Researcher: The target is LCL3 from Enterospora canceri, possibly just one domain of it: MFMSSIGLVTKVIDGDTIRVKFYKDQTNLKGLTDEIKIRFAGMDTPELNETNGKEPERWAYDAKNFVEKIIGNTNVKVEFLGIDRFNRDIGIIHLINGTDLNQLLIEGGYAKIYKGNNQQYGRKLAEYQEAENRARMKRLRLWQ

The starting minibinder is: MTYTFIFSYEDYEPSTQLLVFADEDGKIIKVIDKNGEELSEEELKEFKEEYEKEVKEFLKRIR

Backbone model:
């Protein structure tokens, strides 16, 4: 079982991490929670390296900008998959039209499927694998 | 204040989504099914017995 909630994206941190304020009243979209950091389930985007003095990895800003353009300051539905071993809230980001943003990032070659021991994918693993295969066949971004 | 959120039963079957209404402490007040109908008093009792602990933990994280 899992839970979902509609919230307002208040910040895009990088290509796989955002901050969201959730509507306490989902029926009327009223009453915002505090900001909650959401890590995108099942995938990794390239590192920005903003805090460690290293150069950004190739495509890191492209992934962030892709996410920002699509969901910055908009409402999204977050499907909560639980907490990872680093105590991060893990979620699938659904656009209001029903589109899975995590899958879009993988399909576009901005993200690779995460291969950690305990990463939660929910029921999306097969769909994410197919999206990754298509990005690889098309030699998109990370697969160039 | 009443919190609402979407609850889904199972990962491997067609998704059955419920709209759950809970108070600030995570006590479940009512549940509306996919057809817009409230769970009966008996169904709600069973739902609370099964899931209210999980709801309380969820709401602690998204306060």
């Amino acid at each position: 079982m899992f839970m979902s909630s509609i919230g307002l994206v208040t910040k895009v941190i990088d290509g796989d991490t955002i901050r969201v304020k959730f509507y306490k009243d989902q029926t009327n979209l009223k009453g915002l929670t505090d900001e909650i950091k959401i890590r995108f389930a099942g995938m990794d985007t390239p590192e920005l390296n903003e805090t460690n003095g290293k150069e950004p990895e190739r495509w890191a800003y492209d992934a962030k900008n892709f996410v920002e353009k699509i969901i910055g300051n908009t409402n999204v539905k977050v499907e909560f998959l639980g907490i990872d071993r680093f105590n991060r809230d893990i979620g699938i980001i659904h656009l209001i039209n029903g589109t899975d943003l995590n899958q879009l990032l993988i399909e576009g070659g901005y993200a690779k499927i995460y291969k950690g021991n305990n990463q939660q994918y929910g029921r999306k693993l097969a769909e994410y694998q197919e999206a990754e295969n298509r990005a690889r066949m098309k030699r998109l971004r990370l697969w160039q | 204040m009443t919190y609402t959120f979407i609850f889904s039963y199972e990962d491997y079957e067609p998704s059955t989504q419920l709209l759950v209404f809970a108070d600030e402490d995570g006590k479940i007040i009512k549940v509306i099914d996919k057809n817009g109908e409230e769970l009966s008093e008996e169904e709600l009792k069973e739902f609370k017995e099964e899931y209210e602990k999980e709801v309380k933990e969820f709401l602690k994280r998204i306060r």

Modeller: All structures and binding effects here are inferred by computation, not observed.

Researcher: Would a binder mutant with Phe21 to Tyr and Phe58 to Ala be a stronger or weaker candidate?

Modeller: Neither; it is predicted to be about equivalent, so the starting design remains our reference, the best so far. Position 21 only grazes the target's Thr27 either way. On the binder's helix, Ala58 keeps the contact with target Met3 but loses target Phe80, suggesting that the large ring is dispensable.

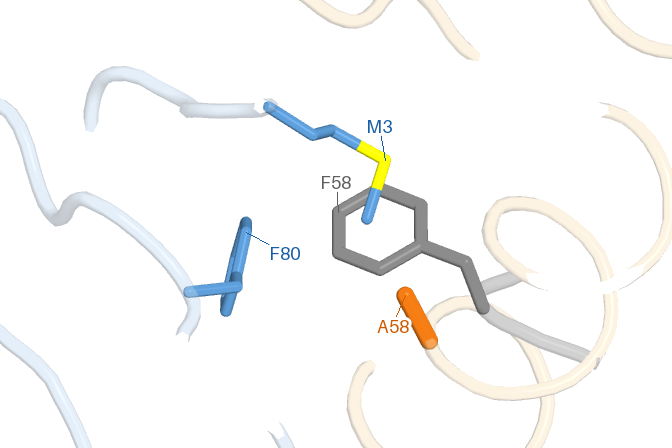
Phe58 to Ala beside target Met3 and Phe80, with the old side chain gray, the new one orange and target residues blue. Each close-up shows one of several predicted models, with close polar atoms joined by dashes; the text goes by what most predictions agree on, which may be fewer bonds.

Researcher: Would you expect Phe7 to Met with Arg61 to Ala to help the binder engage?

Modeller: No, it should hinder engagement greatly, and no reliable bound structure emerges. In the reference, Phe7 on the first strand lies against target Met1 and Met3, while Arg61 on the helix touches target Ile83 and forms a salt bridge with target Asp89. Alanine cannot form that bridge, but either mutation could be responsible.

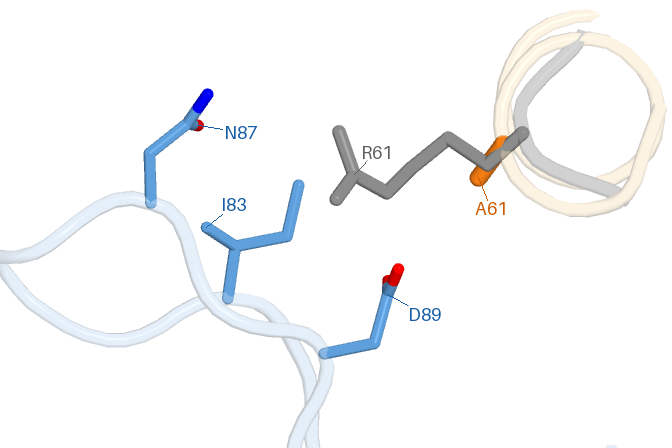
Arg61 to Ala, with target Ile83, Asn87 and Asp89.

Researcher: With Ser8 to Tyr and Glu54 to Met, would you call the binder stronger or weaker?

Modeller: Weaker, by prediction. Tyr8 keeps the first strand's backbone hydrogen bond to target Phe2, and Met54 on the helix extends its contacts from target Met1 to Phe2 and Met3. The binder's Ile62 does lose target Phe80, but the contacts offer no clear explanation. More hydrophobic contact is not automatically a gain.

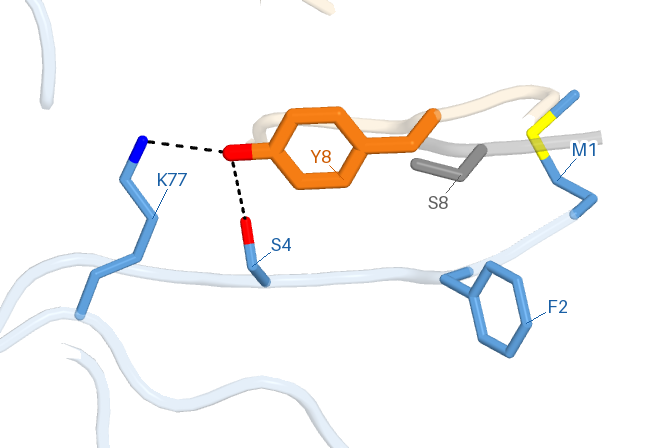
Ser8 to Tyr, with target Met1, Phe2, Ser4 and Lys77.

Researcher: Would Tyr12 to Asp with Glu54 to Gln make a stronger or weaker candidate?

Modeller: Stronger, the prediction says, and this becomes the reference. Tyr12, in a loop, had no stable contact, whereas Asp12 forms a salt bridge with target Arg123. Gln54 rests against target Met3 instead of Met1. The new charge pair is a plausible cause, though the mutations share the credit.

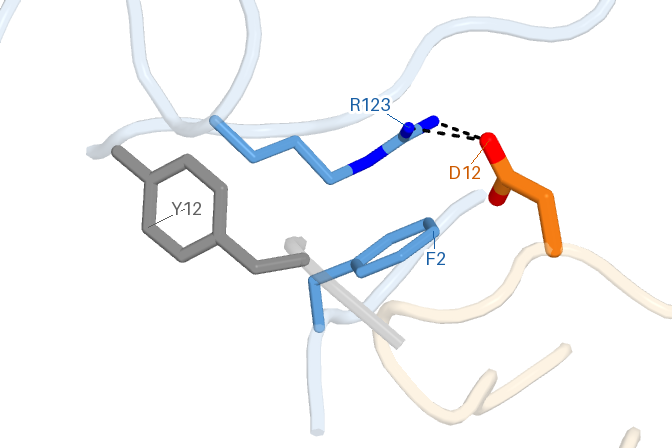
Tyr12 to Asp near target Phe2 and Arg123, with the old binder overlaid on the new pose.

Researcher: Should Phe7 to Ile with Tyr51 to Arg help engagement?

Modeller: No, it is expected to hinder it severely. Ile7 still meets target Met1 and Met3, and Arg51 on the helix still meets target Met1. However, the binder's Asp12 loses its salt bridge, and its Thr4 loses a hydrogen bond to the backbone of target Lys24. Replacing both aromatic rings may change how the binder sits.

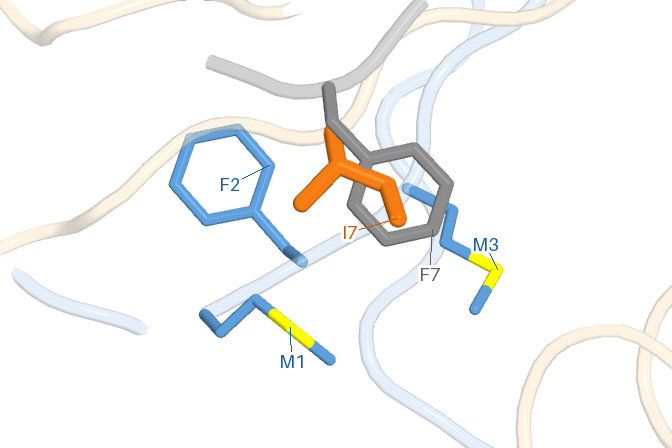
Phe7 to Ile, with target Met1, Phe2 and Met3.

Researcher: How would you rate a mutant with Glu10 to Gln, Asp12 to Tyr and Arg61 to Glu?

Modeller: Far weaker in the prediction, with no dependable binding arrangement. It removes two acidic loop residues that contacted target Arg123 and puts a negative charge where Arg61 paired with target Asp89. Lost attraction and new repulsion could both contribute.

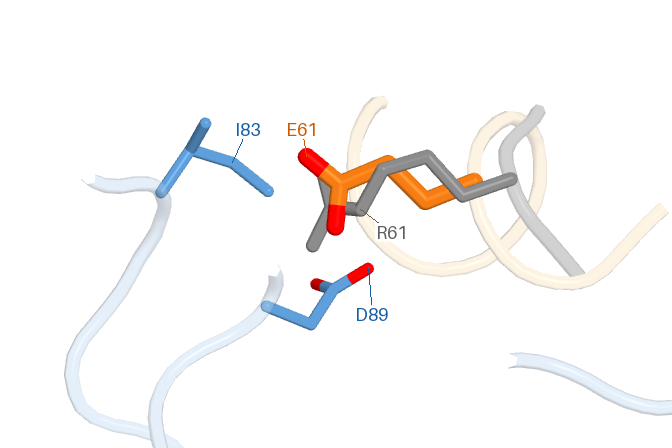
Arg61 to Glu near target Ile83 and Asp89, with the mutant overlaid on the earlier design's pose.

Researcher: Is the candidate stronger or weaker with Gln17 to Glu and Gln54 to Met?

Modeller: Weaker, as modelled. Glu17 turns a glancing loop contact with target Lys77 into a salt bridge, and Met54 adds target Met1 to its Met3 contact. But the binder's Glu10 replaces Asp12 as the partner of target Arg123, and its Ile62 loses a backbone hydrogen bond to target Asp34. Those losses may outweigh the gains.

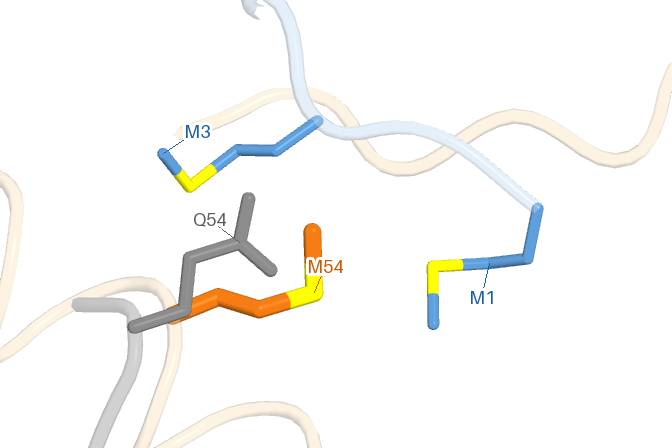
Gln54 to Met, with target Met1 and Met3.

Researcher: Would you expect the binder's Met1 to Glu to help?

Modeller: Yes, it should help, and it is carried into a new reference. Methionine at the binder's tip simply lay against target Lys24, whereas glutamate forms a salt bridge with it. This mutation comes alone, so the gain belongs to it, probably through that charge pairing.

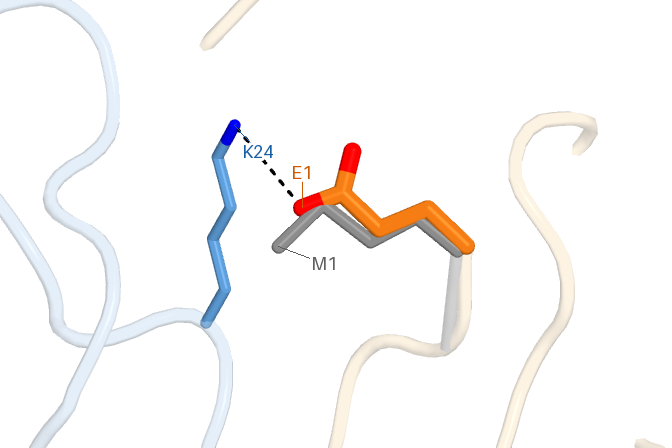
Binder Met1 to Glu, with target Lys24.

Researcher: If Tyr51 to Glu and Val55 to Leu were made, would the binder be stronger or weaker?

Modeller: Predicted to be weaker. Leu55 on the helix meets target Met3 more fully than valine did. Glu51 still touches target Met1, but lacks the hydrogen bond that Tyr51 makes to its backbone. A charged group may also suit that greasy neighbour less well than a ring.

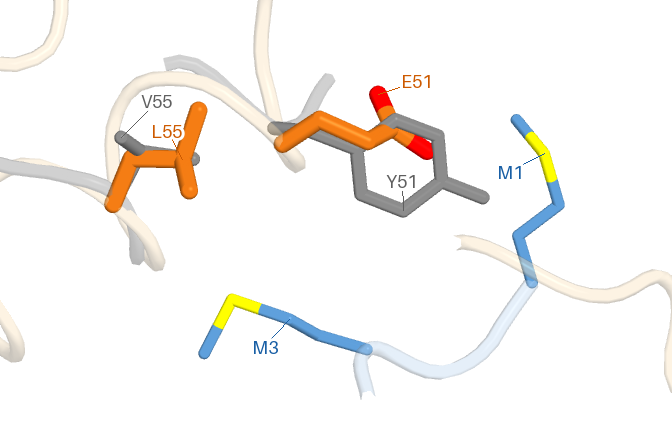
Tyr51 to Glu and Val55 to Leu, with target Met1 and Met3.

Researcher: What kind of candidate comes from Tyr9 to Asp, Leu44 to Phe and Lys45 to Glu?

Modeller: A stronger one by prediction, so all three enter the reference. In the loop, Tyr9 lay against target Met1, while Asp9 only brushes Met1 and Phe2. The binder's Asp12 gains contact with target Phe2. Helix positions 44 and 45 have no lasting target contact before or after, so the reason for the gain is unclear.

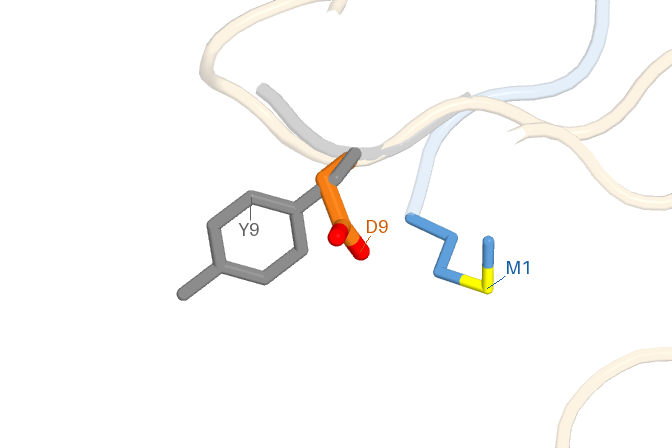
Tyr9 to Asp, with target Met1.

Researcher: Would Glu1 to Lys, Tyr3 to Trp and Glu10 to Lys aid engagement?

Modeller: No, they should impair it greatly. Trp3 on the first strand keeps target Lys24 and adds Thr33, but Lys1 loses the salt bridge to that target lysine. Lys10, like the glutamate, hardly contacts target Arg123, and the binder's Asp12 loses its bridge there. Positive charges near these basic target residues are plausibly unwelcome.

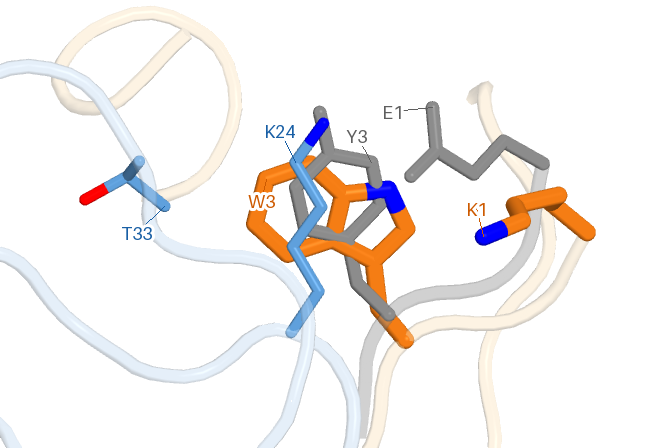
Tyr3 to Trp and Glu1 to Lys, with target Lys24 and Thr33.

Researcher: Would the binder's Ile6 to Val leave it stronger or weaker?

Modeller: Weaker, according to the prediction. Valine preserves the strand's backbone hydrogen bond to target Ser4 but loses contact with the target's own Ile6. Both side chains are branched and suit strands, so the likely difference is the reach of isoleucine's extra carbon.

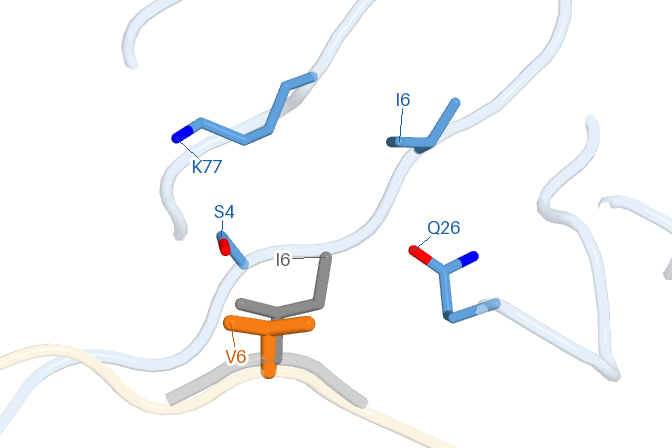
Binder Ile6 to Val, with target Ser4, Ile6, Gln26 and Lys77.

Researcher: Is a mutant with Glu1 to Gln, Ile6 to Thr and Tyr51 to Phe a stronger or weaker candidate?

Modeller: Much weaker, as computed. Gln1 touches target Lys24 without a salt bridge. Thr6 trades contact with target Ile6 for a hydrogen bond to target Gln26. Phe51, lacking the hydroxyl, stays against target Met1 but no longer bonds to its backbone. The binder's Asp12 also loses its bridge, so no single cause stands out.

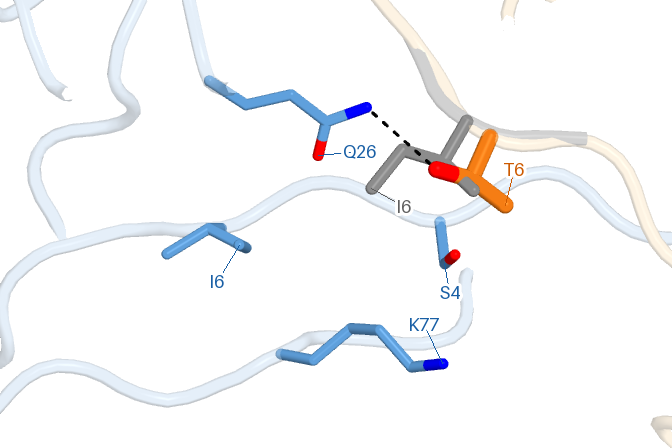
Binder Ile6 to Thr, with target Ser4, Ile6, Gln26 and Lys77.

Researcher: Do you expect Glu10 to Ile with Arg61 to Met to help?

Modeller: No, engagement should suffer badly. Ile10 makes fuller contact with target Arg123, but the binder's Asp12 loses both that arginine and target Phe2. Met61 still reaches target Asp89, yet cannot pair with its charge and loses target Ile83. Hydrophobic contact seems a poor substitute for these salt bridges.

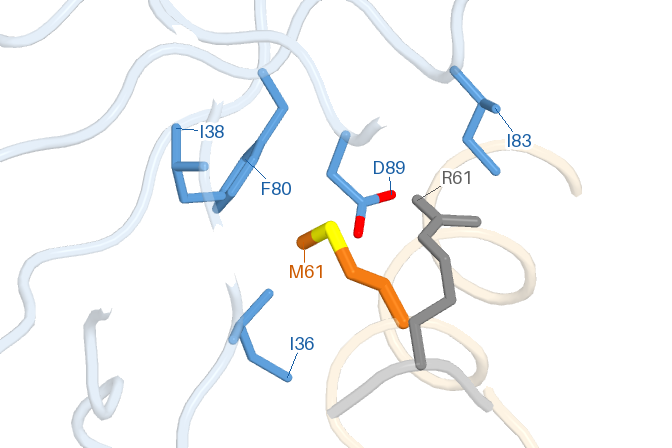
Arg61 to Met, with target Ile36, Ile38, Phe80, Ile83 and Asp89.

Researcher: With Ser8 to Leu, Phe47 to Leu and Val55 to Thr, is the result stronger or weaker?

Modeller: Predicted to be far weaker, with no trustworthy placement on the target. Ser8 sat against target Phe2, bonded backbone to backbone, while Phe47 and Val55 only skimmed target Met1 and Met3, respectively. Bulk at position 8 may be awkward, as the tyrosine mutant also hints, but the helix mutations could instead disturb the binder's fold.

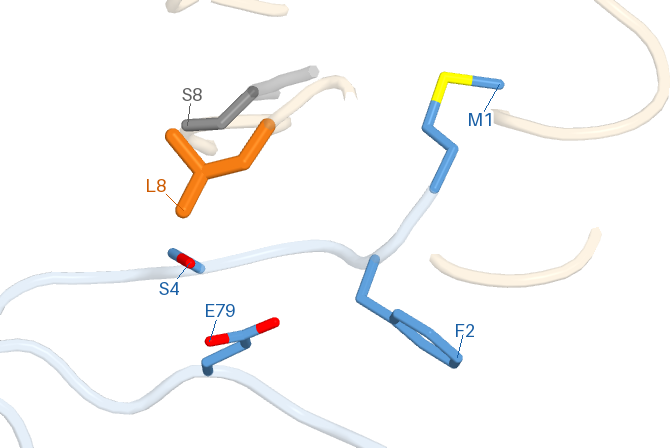
Ser8 to Leu, with target Met1, Phe2, Ser4 and Glu79.

Researcher: Would Glu13 to Asn with Arg63 to Gln give a stronger or weaker candidate?

Modeller: Stronger in the prediction, making this the new reference. Loop position 13 has no persistent target contact in either form, and position 63, at the binder's end, only brushes target Asp34 in both. The contacts do not explain the improvement.

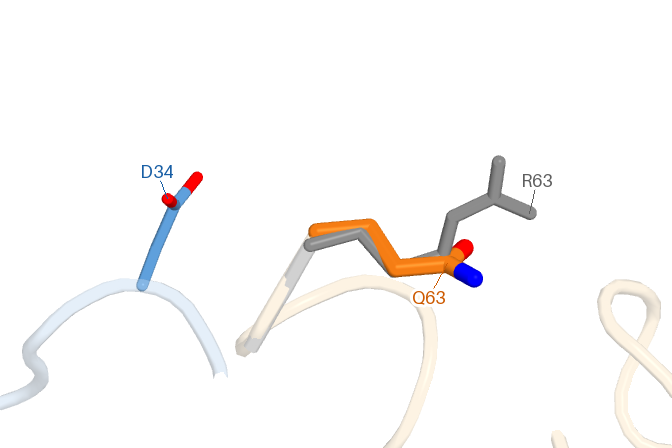
Arg63 to Gln, with target Asp34.

Researcher: Would Glu1 to Trp with Phe58 to Val help the binder engage?

Modeller: No, predicted engagement is about unchanged, and the reference stays. Trp1 gives up the salt bridge but lies against target Lys24, Lys30 and Gly31. Val58 keeps target Met3 and Phe80 while losing Phe22 and Ile36, and the binder's Ile62 picks up target Phe22. The new contacts may offset the losses.

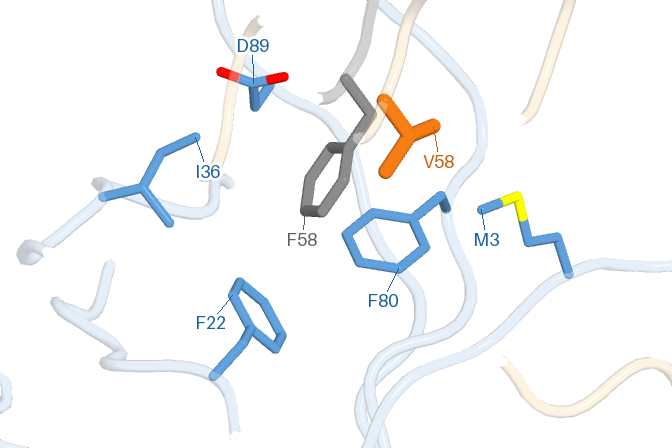
Phe58 to Val, with target Met3, Phe22, Ile36, Phe80 and Asp89.

Researcher: If the binder had Ile6 to Ala and Phe7 to Tyr, would you call it stronger or weaker?

Modeller: Much weaker, by prediction. Ala6 retains the backbone bond to target Ser4 but loses target Ile6, as valine and threonine did. Tyr7 keeps target Met1 and Met3 and adds Phe2. Shortening position 6 probably contributes, though the added hydroxyl may also be costly in this hydrophobic spot.

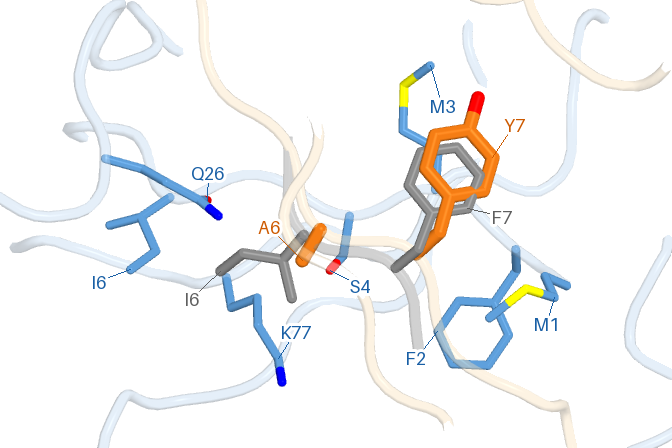
Binder Ile6 to Ala and Phe7 to Tyr, with target Met1, Phe2, Met3, Ser4, Ile6, Gln26 and Lys77.

Researcher: Which design is best overall?

Modeller: The current reference, which has a confidently modelled interface and is predicted to be far better than the start. It carries Met1 to Glu, Tyr9 to Asp, Tyr12 to Asp, Glu13 to Asn, Leu44 to Phe, Lys45 to Glu, Glu54 to Gln and Arg63 to Gln.

Its sequence is: ETYTFIFSDEDDNPSTQLLVFADEDGKIIKVIDKNGEELSEEEFEEFKEEYEKQVKEFLKRIQ

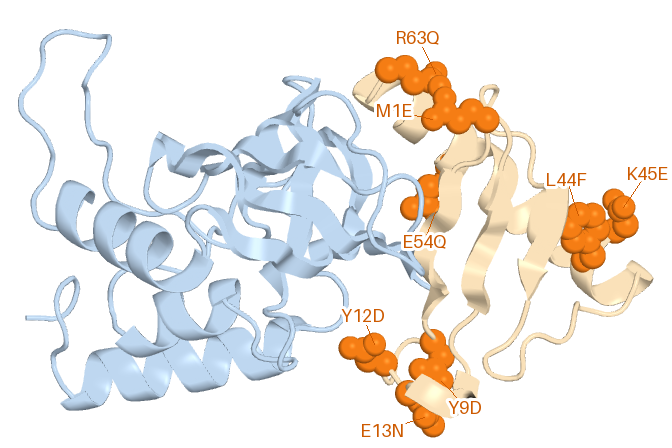
The whole final complex, with the target pale blue, the binder pale orange and side chains that differ from the start as orange spheres.

Researcher: What does this target want from a binder?

Modeller: The predictions favor a strand that bonds through the backbones of binder Thr4, Ile6 and Ser8 to target Lys24, Ser4 and Phe2. Along it, they favor isoleucine at 6 to reach target Ile6, phenylalanine at 7 against target Met1 and Met3, and a small serine at 8. On the helix, they favor Tyr51, which both touches and hydrogen-bonds to target Met1, and glutamine over methionine at 54. Binder Phe58 and Ile62 cover the hydrophobic patch around target Ile36, though 58 appears to tolerate smaller nonpolar residues.

They also favor matching charges: binder Glu1 with target Lys24, binder Asp12 with target Arg123, and binder Arg61 with target Asp89. Tryptophan may be an alternative at position 1.

They argue against shortening position 6, enlarging 8, replacing Phe7, Tyr51 or Arg61, and putting lysines near the target's basic residues. Among these preferences, only those for Glu1 and Ile6 rest on single mutations; the others are inferred from contacts and combined changes.